# Mutating a minibinder against a DUF1801 domain-containing protein

The target is a DUF1801 domain-containing protein from Actinomycetota.

Target sequence: MDFIERLDEPQRTEIRRVHDLITTVAPDLEVEAGEKIIGYGPYHYRYASGREGDAHLIGLAPRKGSISLYVSCTKDGAYLAESYVDRLPKASIGKSCVRFKRTSDLDLAILRELIAEAARLGPPYVATP

Starting binder: NPSDPFERYGVRLVRRLLREARLSASARRRLRAYLAFEPSGISLFDLEQEHDDIMEERGLEYQ

Folding the sequences together gives this model.
């Protein structure tokens, strides 16, 4: 994927590792690379108010000195990612975003669990015809 | 103010971006469409990433 190959090290190796994890755990998600983020599982959402937009189930972005993993899923009135705060102690988690400096800071089995749960729950607020 | 907390967060991000980000005319138009309940083509992850860009650029905390 050109997006990943254009990254400088060490981020190219780190982003490729997370990308491979996502595609292995959730192989049915369509992959859409943007300018600054890789999106997985594109969908259209609509709130009860009528406000609507586009999103992806998962997003992966290289940042300066860090990696951001975005997970749209909600569960029990909160973002799914927020339920992982205690099990990913070296990540900074807020709202949909899991932010970490390097993959060696994380238990990748826990990250895999988050990705698998997101794939199982599916996107929130999916627009219906 | 939307009653749905997840929708409310998204609206807050859009308003912050309109105030603080350097946006093309096209991006600004899409953000305004989102506020007006119009089809905007805006990706939620694009909103969150632009917000994170501002926070990092200015050295602000995410919490």
């Amino acid at each position: 994927m050109d997006f990943i190959e254009r990254l400088d090290e060490p981020q190219r190796t780190e982003i490729r590792r997370v990308h491979d994890l996502i595609t292995t755990v959730a192989p049915d998600l369509e992959v859409e690379a943007g300018e600054k983020i890789i999106g997985y599982g594109p969908y259209h959402y609509r709130y009860a108010s009528g406000r609507e937009g586009d999103a992806h189930l998962i997003g992966l972005a290289p940042r300066k000195g860090s990696i951001s993993l975005y997970v749209s899923c909600t569960k029990d009135g909160a973002y799914l990612a927020e339920s992982y705060v205690d099990r990913l102690p070296k990540a900074s988690i807020g709202k949909s975003c899991v932010r970490f400096k390097r993959t060696s800071d994380l238990d990748l089995a826990i990250l895999r669990e988050l990705i698998a749960e997101a794939a199982r729950l599916g996107p929130p607020y999916v627009a219906t015809p | 103010n939307p009653s749905d907390p997840f929708e409310r967060y998204g609206v807050r991000l859009v308003r912050r971006l309109l105030r603080e980000a350097r946006l093309s005319a096209s991006a600004r138009r899409r953000l305004r469409a989102y506020l007006a309940f119009e089809p905007s083509g805006i990706s939620l992850f694009d909103l969150e990433q632009e917000h994170d860009d501002i926070m990092e650029e200015r050295g602000l905390e995410y919490q």

Nothing here rests on a binding measurement: every structure and outcome is a computed prediction.

## Helix 3 and the C-terminal tail

The first design carries the binder mutations S3E, Q49L, D52A and Y62P, and predicted affinity rises. In helix 3, Q49 hydrogen-bonds to the backbone of target K36, whereas L49 packs against target K36, I37, R63 and Y70. Leucine plausibly suits this patch because even lysine and arginine have long nonpolar stems. A52 gives up a hydrogen bond to target Y70. In the tail, P62 still touches target R99 without the tyrosine's hydrogen bond, and binder E61 gains a salt bridge to that arginine. Position 3 makes no lasting contact either way. No single mutation can take the credit, and all four carry forward.

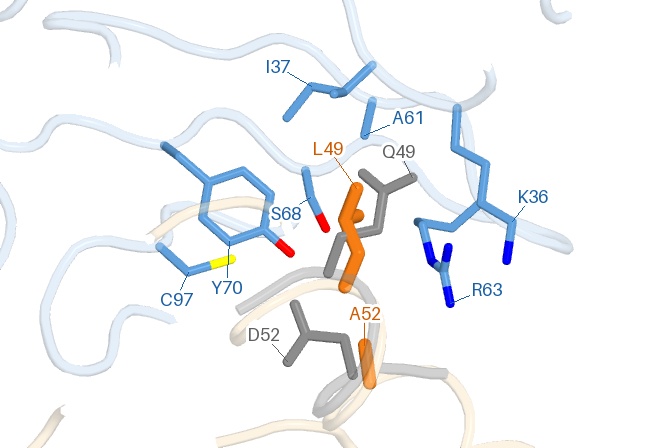
Q49L and D52A near target K36, I37, R63 and Y70, with old side chains in gray, new ones in orange and target residues in blue. Each close-up shows one of several predicted models, with close polar atoms joined by dashes; only those that persist from model to model count as bonds in the text.

## The N-terminal loop and the surface around target R51

With D4P, F6M, A21P and Y34W, predicted affinity falls far below that of the best design so far. Proline in the N-terminal loop cannot make D4's hydrogen bond to target Y125. In helix 1, M6 keeps target T74 and Y79 but trades G77, A78 and Y125 for S72 and P124. W34 in helix 2 retains the tyrosine's contacts and adds a hydrogen bond to the backbone of target E52, while position 21 stays off the interface. The N-terminal changes look the more costly.

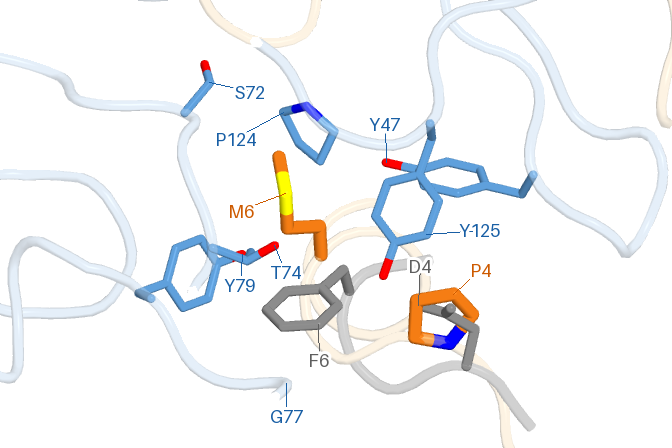
F6M and D4P beside target Y47, T74, Y79 and Y125.

Taking only D4P and Y34W also gives a strongly negative predicted effect. W34 holds on to target Y45 and R51, but the hydrogen bond from position 4 is gone again, and the unmutated binder F6 slips off target G77, A78 and Y125. This suggests that D4 helps position the start of helix 1.

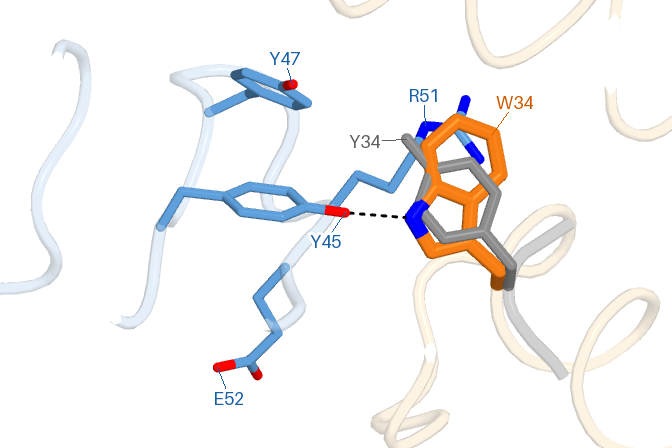
Y34W among target Y45, Y47, R51 and E52.

A design pairing E7D with F37H greatly underperforms in silico. In helix 1, D7 keeps the hydrogen bond to target S49 and the salt bridge to target R51, but the shorter side chain no longer packs along that arginine. H37, in the loop after helix 2, adds hydrogen bonds to both residues. Meanwhile binder F6 loses target G77, A78 and Y125. The extra polar contacts apparently do not make up for poorer packing.

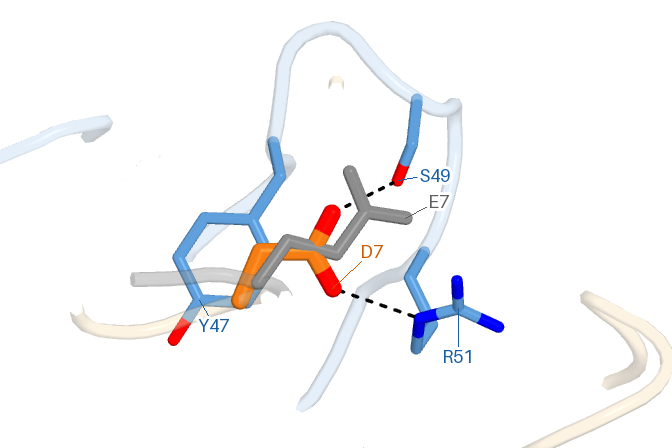
E7D next to target Y47, S49 and R51.

The combination F6R, Y9E, S40D and L49I is inferior by the score. E9 adds a salt bridge to target K95, but R6 lacks the phenylalanine's contacts with target T74, G77 and A78. The branched I49 reaches target K36 and I37 while missing R63 and Y70, and loop residue 40 loses its faint contact with target E52. Hydrogen bonds to target Y45, D54 and S96 also disappear, so the cost may be spread across the interface.

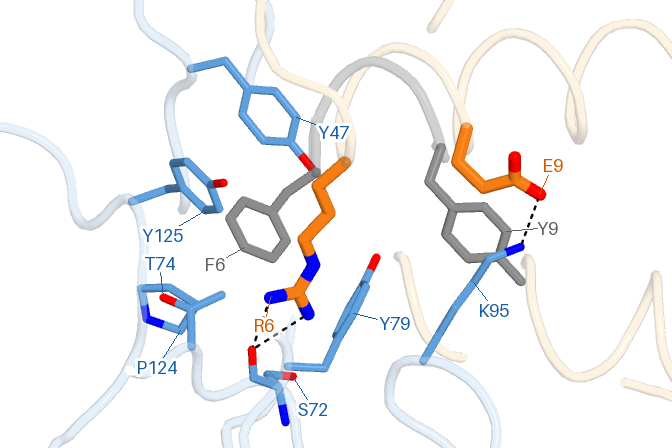
F6R and Y9E with target S72, Y79, K95 and Y125.

## In and around helices 2 and 3

Predicted affinity falls steeply with E7D, E48M, L49M and A52D. D7 again stops packing against target R51. M48 rests against target Y70 and S96 without the glutamate's hydrogen bond to S96, and M49 swaps target R63 for A61. D52 recovers its bond to target Y70 and pairs with target R99, while binder D4 loses its bond to target Y125. Both designs containing E7D fare badly, which makes it a suspect without isolating it.

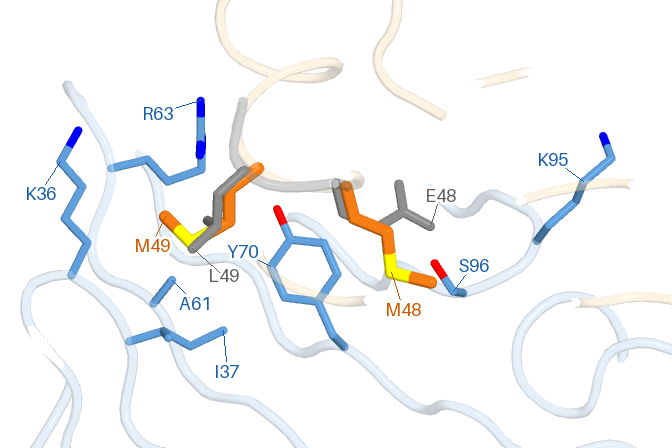
L49M and E48M facing target K36, I37, Y70 and S96.

E48Y and E56R together have a large negative predicted effect. No reliable binding arrangement emerges, so only the old contacts can guide us: E48 hydrogen-bonds to target S96, and E56 forms a salt bridge with target R63. An arginine at 56 would probably turn that attraction into repulsion.

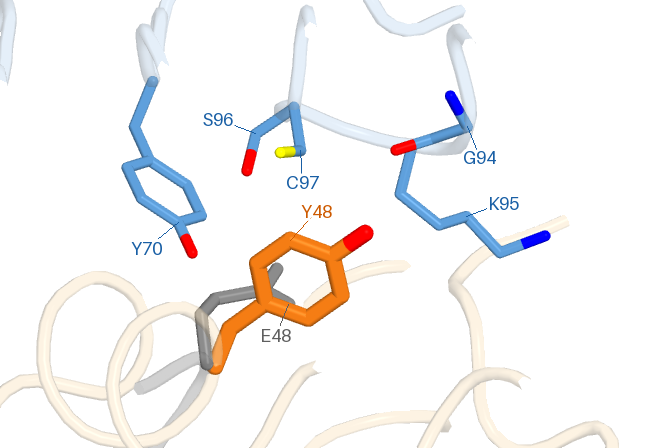
E48Y laid onto the earlier design's pose, near target Y70, K95 and S96.

With D4F and S43Y, the binder is far inferior by the score, and its placement is uncertain. Phenylalanine cannot reproduce D4's hydrogen bond to target Y125. S43, just before helix 3, only grazes target D54 and H56, and there may be too little room for a tyrosine.

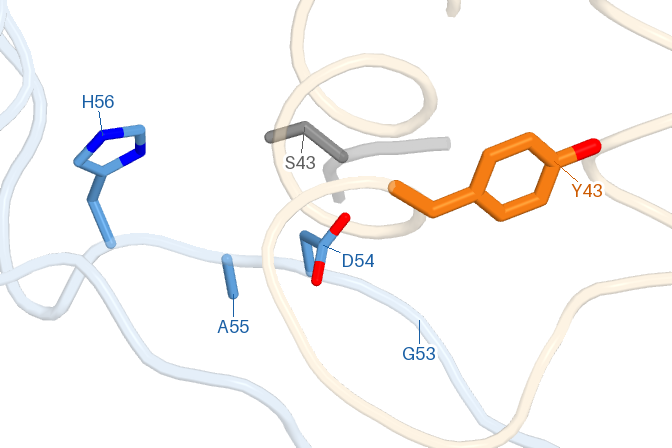
S43Y overlaid on the earlier pose, beside target D54, A55 and H56.

The next design combines Y34W with L44Q and outperforms the best design so far in silico. W34 preserves the hydrogen bonds to target Y45 and R51, still packs against R51, and adds a bond to the backbone of target E52. A broad indole ring is generally a good partner for arginine. Q44, in helix 3, gives up leucine's packing against target Y45 but keeps target A55 and the backbone pairing with target D54.

Elsewhere, binder E56 gains a salt bridge to target R99, while binder V11, E48 and L49 loosen from target R51, S96 and Y70 respectively. Both mutations carry forward, though their separate contributions are unknown. Since W34 is acceptable here, D4P becomes the likelier cause of the earlier losses involving tryptophan.

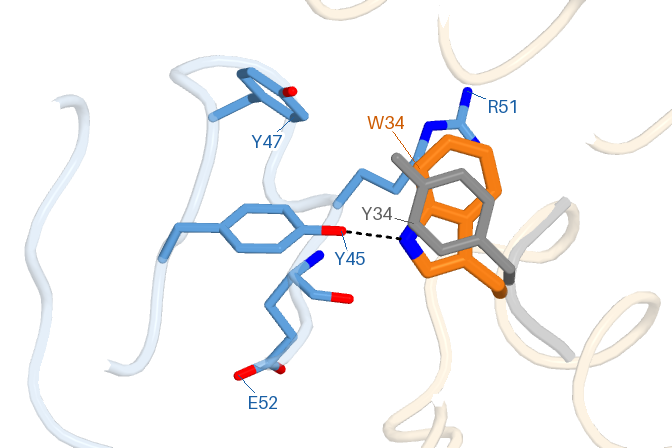
Y34W with target Y45, R51 and E52 around it.

## Helix 1, helix 3 and the chain ends

F6M with E48M leaves predicted affinity about unchanged. M6 retains target T74, Y79 and Y125 while releasing G77 and A78, so those last contacts seem dispensable. M48 lies against target Y70 just as E48 does. With no clear gain, neither mutation is kept.

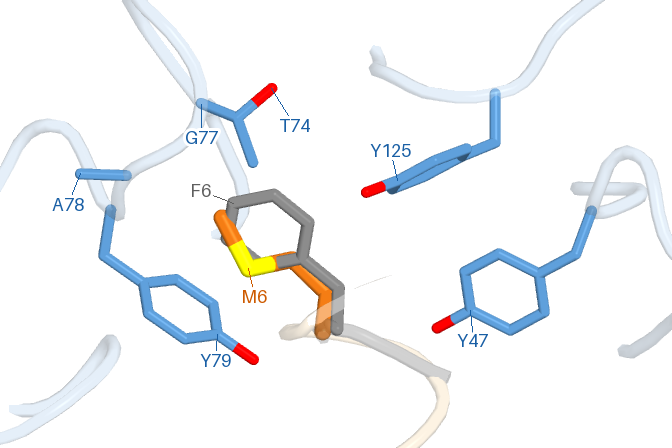
F6M against target T74, G77, A78, Y79 and Y125.

For L13M plus D53A, the predicted effect is strongly negative. Position 13 in helix 1 has no stable target contact before or after. Alanine at 53, however, removes the salt bridges from helix 3 to target K36 and R63. The binder shifts, and its distant D4 and F6 lose contacts too, suggesting that D53 anchors the whole arrangement.

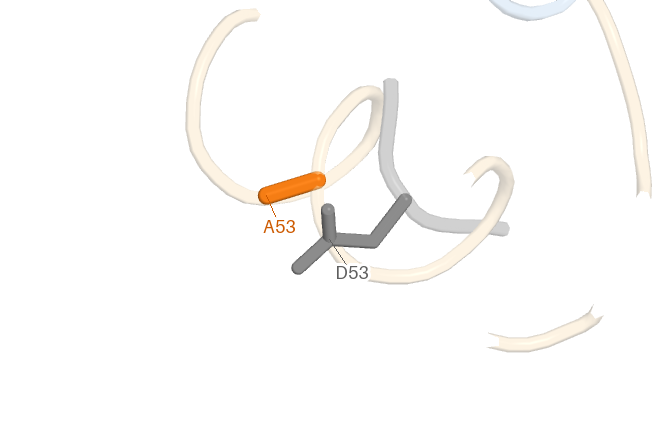
D53A with the old binder laid onto the new pose, where no target residue is near enough to draw.

A design with D4Y, V11E, L35E and Q63N underperforms by a wide margin in silico. E11 gains a salt bridge to target R51, and E35 keeps its bond to the same residue, which comes from the backbone. Both ends of the chain loosen, though: Y4 merely brushes target Y125, and N63 loses the glutamine's hydrogen bond to target S92. Those losses may outweigh the new charge pair.

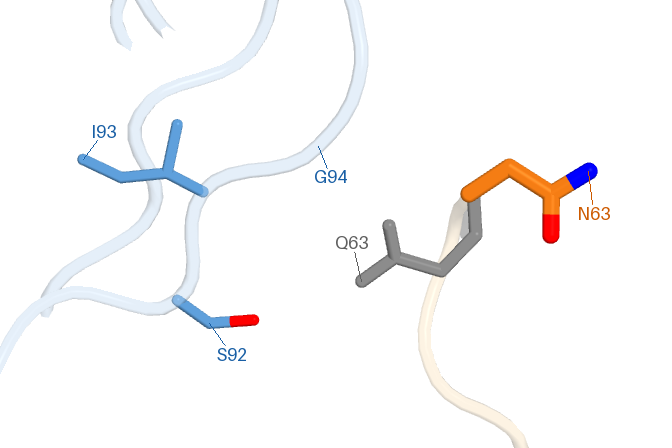
Q63N near target S92, I93 and G94.

Introducing D4A, F45L, E56Q and Q63H makes predicted affinity fall sharply, with no dependable model of the complex. F45 normally sits against target I37, H56, I58, G59 and Y70, a surface that leucine may cover less fully. Q56 lacks the charge to pair with target R63 and R99, and the residues bonding to target Y125 and S92 are replaced too. Any of these changes could contribute.

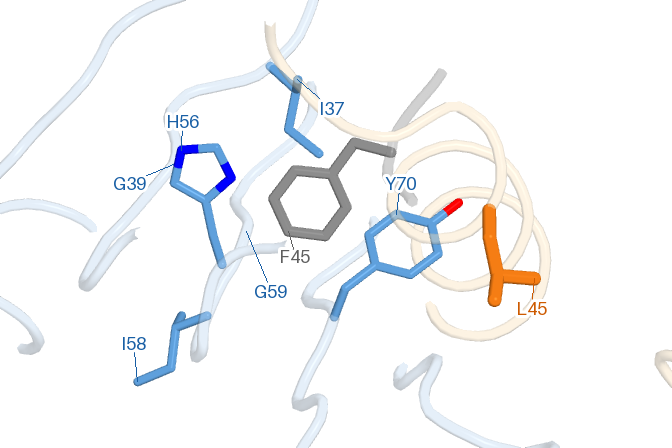
F45L placed on the earlier pose, among target I37, H56, I58, G59 and Y70.

F6I, E7F, Y9R and L49R yield a design that is much inferior by the score. Its contacts cannot be assigned with confidence, but charge offers a possible explanation. F7 removes the acid paired with target R51, while R9 and R49 put positive charges where tyrosine and leucine lie against target K95 and K36.

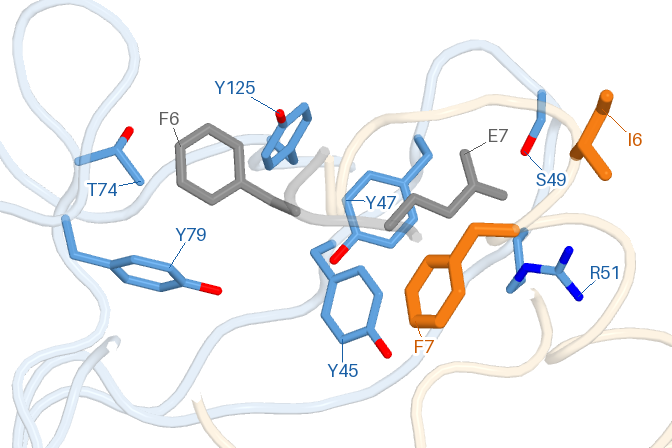
F6I and E7F superimposed on the earlier pose, near target Y47, S49, R51 and Y79.

When F6M is paired with Y9L, predicted affinity falls. L9 keeps target K95 and also reaches Y79, but M6 now lies against target S72, Y79 and S96, away from T74 and Y125. Binder L49 also loses target K36. Because F6M is tolerated alongside E48M, the cost probably comes from Y9L or from changing both helix 1 aromatics together.

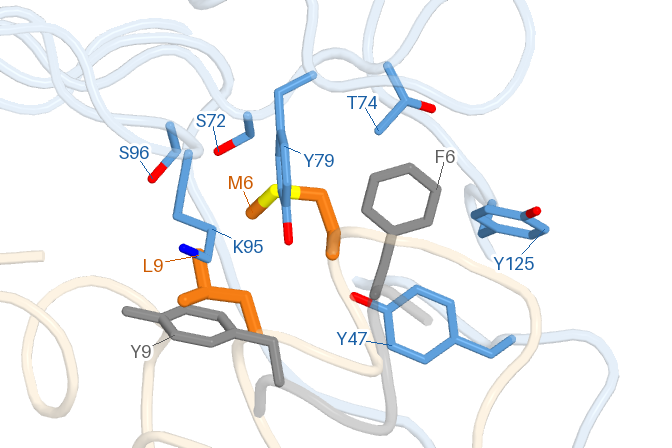
F6M and Y9L beside target S72, Y79, K95 and S96.

## The central loop, helix 3 and the tail

The predicted effect of L35Y, P39K, F45Y and D53W is heavily negative, and the binder finds no convincing placement. L35 contacts target R51 through its backbone and P39 has no lasting contact, so suspicion falls on helix 3. There, W53 cannot form the salt bridges to target K36 and R63, and tyrosine at binder position 45 may push a hydroxyl into a closely packed site.

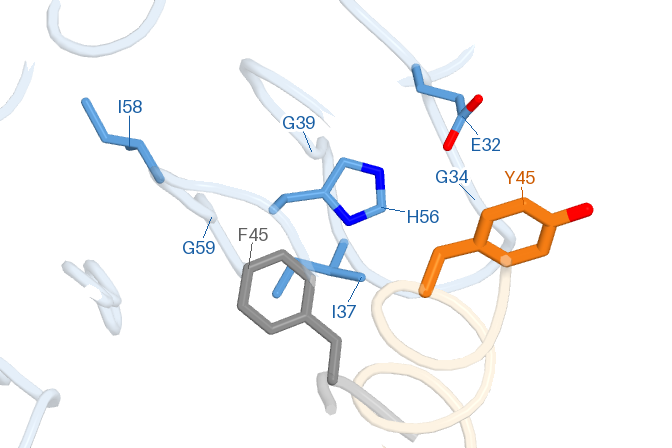
F45Y set onto the earlier pose, near target I37, G39, H56 and G59.

With D4H, I42S, L49V and P62G, the design severely underperforms in silico. The new contacts are unresolved. Valine may be too short to match leucine against target K36 and I37, and glycine removes the proline ring that meets target R99. D4's bond to target Y125 is also at risk, whereas loop residue I42 has only slight contact with target G53 and D54 to lose.

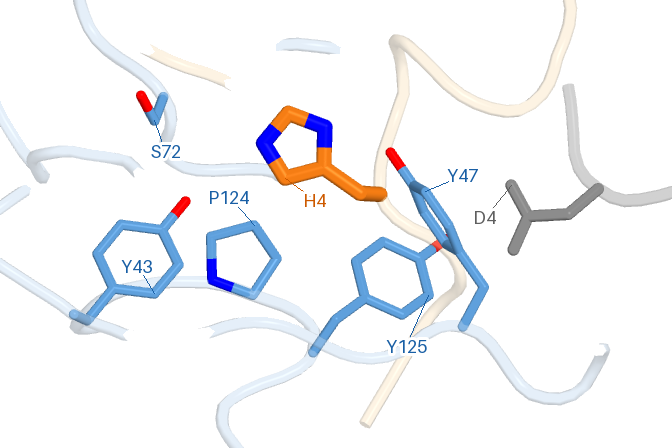
D4H mapped onto the earlier pose, by target Y47, P124 and Y125.

D53A combined with E61P is far inferior by the score and gives no trustworthy complex. The mutations remove the acids that pair with target K36 and R63 from helix 3, and with target R99 from the tail. Every design that replaces D53 fares very poorly, which supports an anchoring role, although it is never mutated alone.

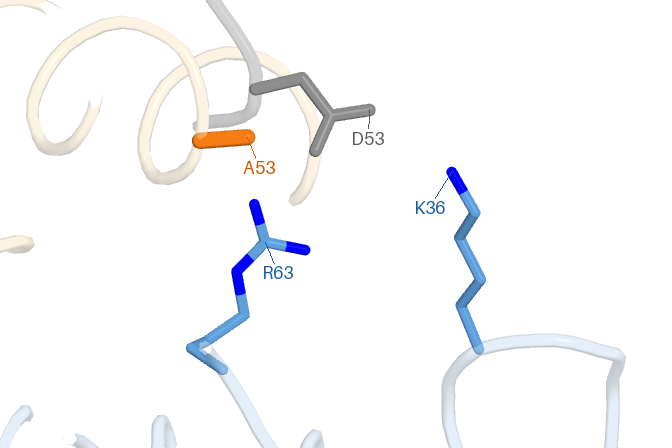
D53A shown on the earlier pose with target K36 and R63.

F37G with E48M has a negative predicted effect. Without its ring, binder residue 37 only skims target S49, G50 and R51, and binder F6 moves off target G77, A78 and Y125. M48 still meets target Y70 and is tolerated alongside F6M, so the likelier cause is glycine, through lost packing or a more flexible loop.

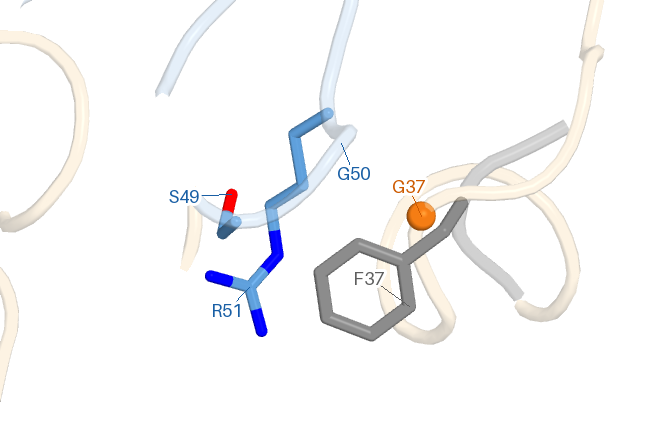
F37G next to target S49, G50 and R51.

## What the interface asks of a binder

The best design overall carries S3E, Y34W, L44Q, Q49L, D52A and Y62P. It is far superior to the start by the score, and its interface is predicted with confidence.

Final binder: NPEDPFERYGVRLVRRLLREARLSASARRRLRAWLAFEPSGISQFDLELEHADIMEERGLEPQ

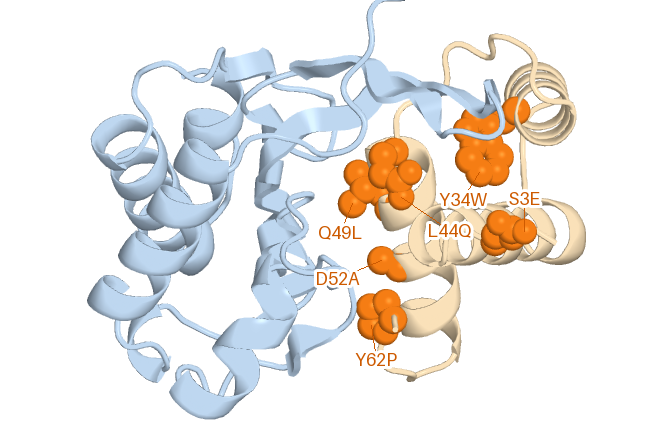
The whole final complex, with the target in pale blue, the binder in pale orange and side chains that differ from the start as orange spheres.

Because the mutations come in groups, preferences at single positions are inferences. The predictions favor acids facing the target's basic residues: binder D53 for K36 and R63, E56 for R63 and R99, E61 for R99, and the full length of E7 for R51. They also favor nonpolar packing from helix 3, with binder F45 on the surface around target I58 and binder L49 against target K36 and I37.

Around target R51, the favored binder residues are the aromatics W34 and F37, with Q44 pairing its backbone with target D54. Near the N-terminus, the predictions prefer D4 bonded to target Y125, Y9 against target K95, and a large hydrophobic residue at 6 that reaches target T74, Y79 and Y125. Binder position 48 appears to accept either glutamate or methionine.

The predictions disfavor replacing D4, removing the paired acids, placing arginine opposite the target's positive charges, and stripping the ring from position 37. An added hydrogen bond or salt bridge is not enough reason to keep a mutation if established packing is lost along with it.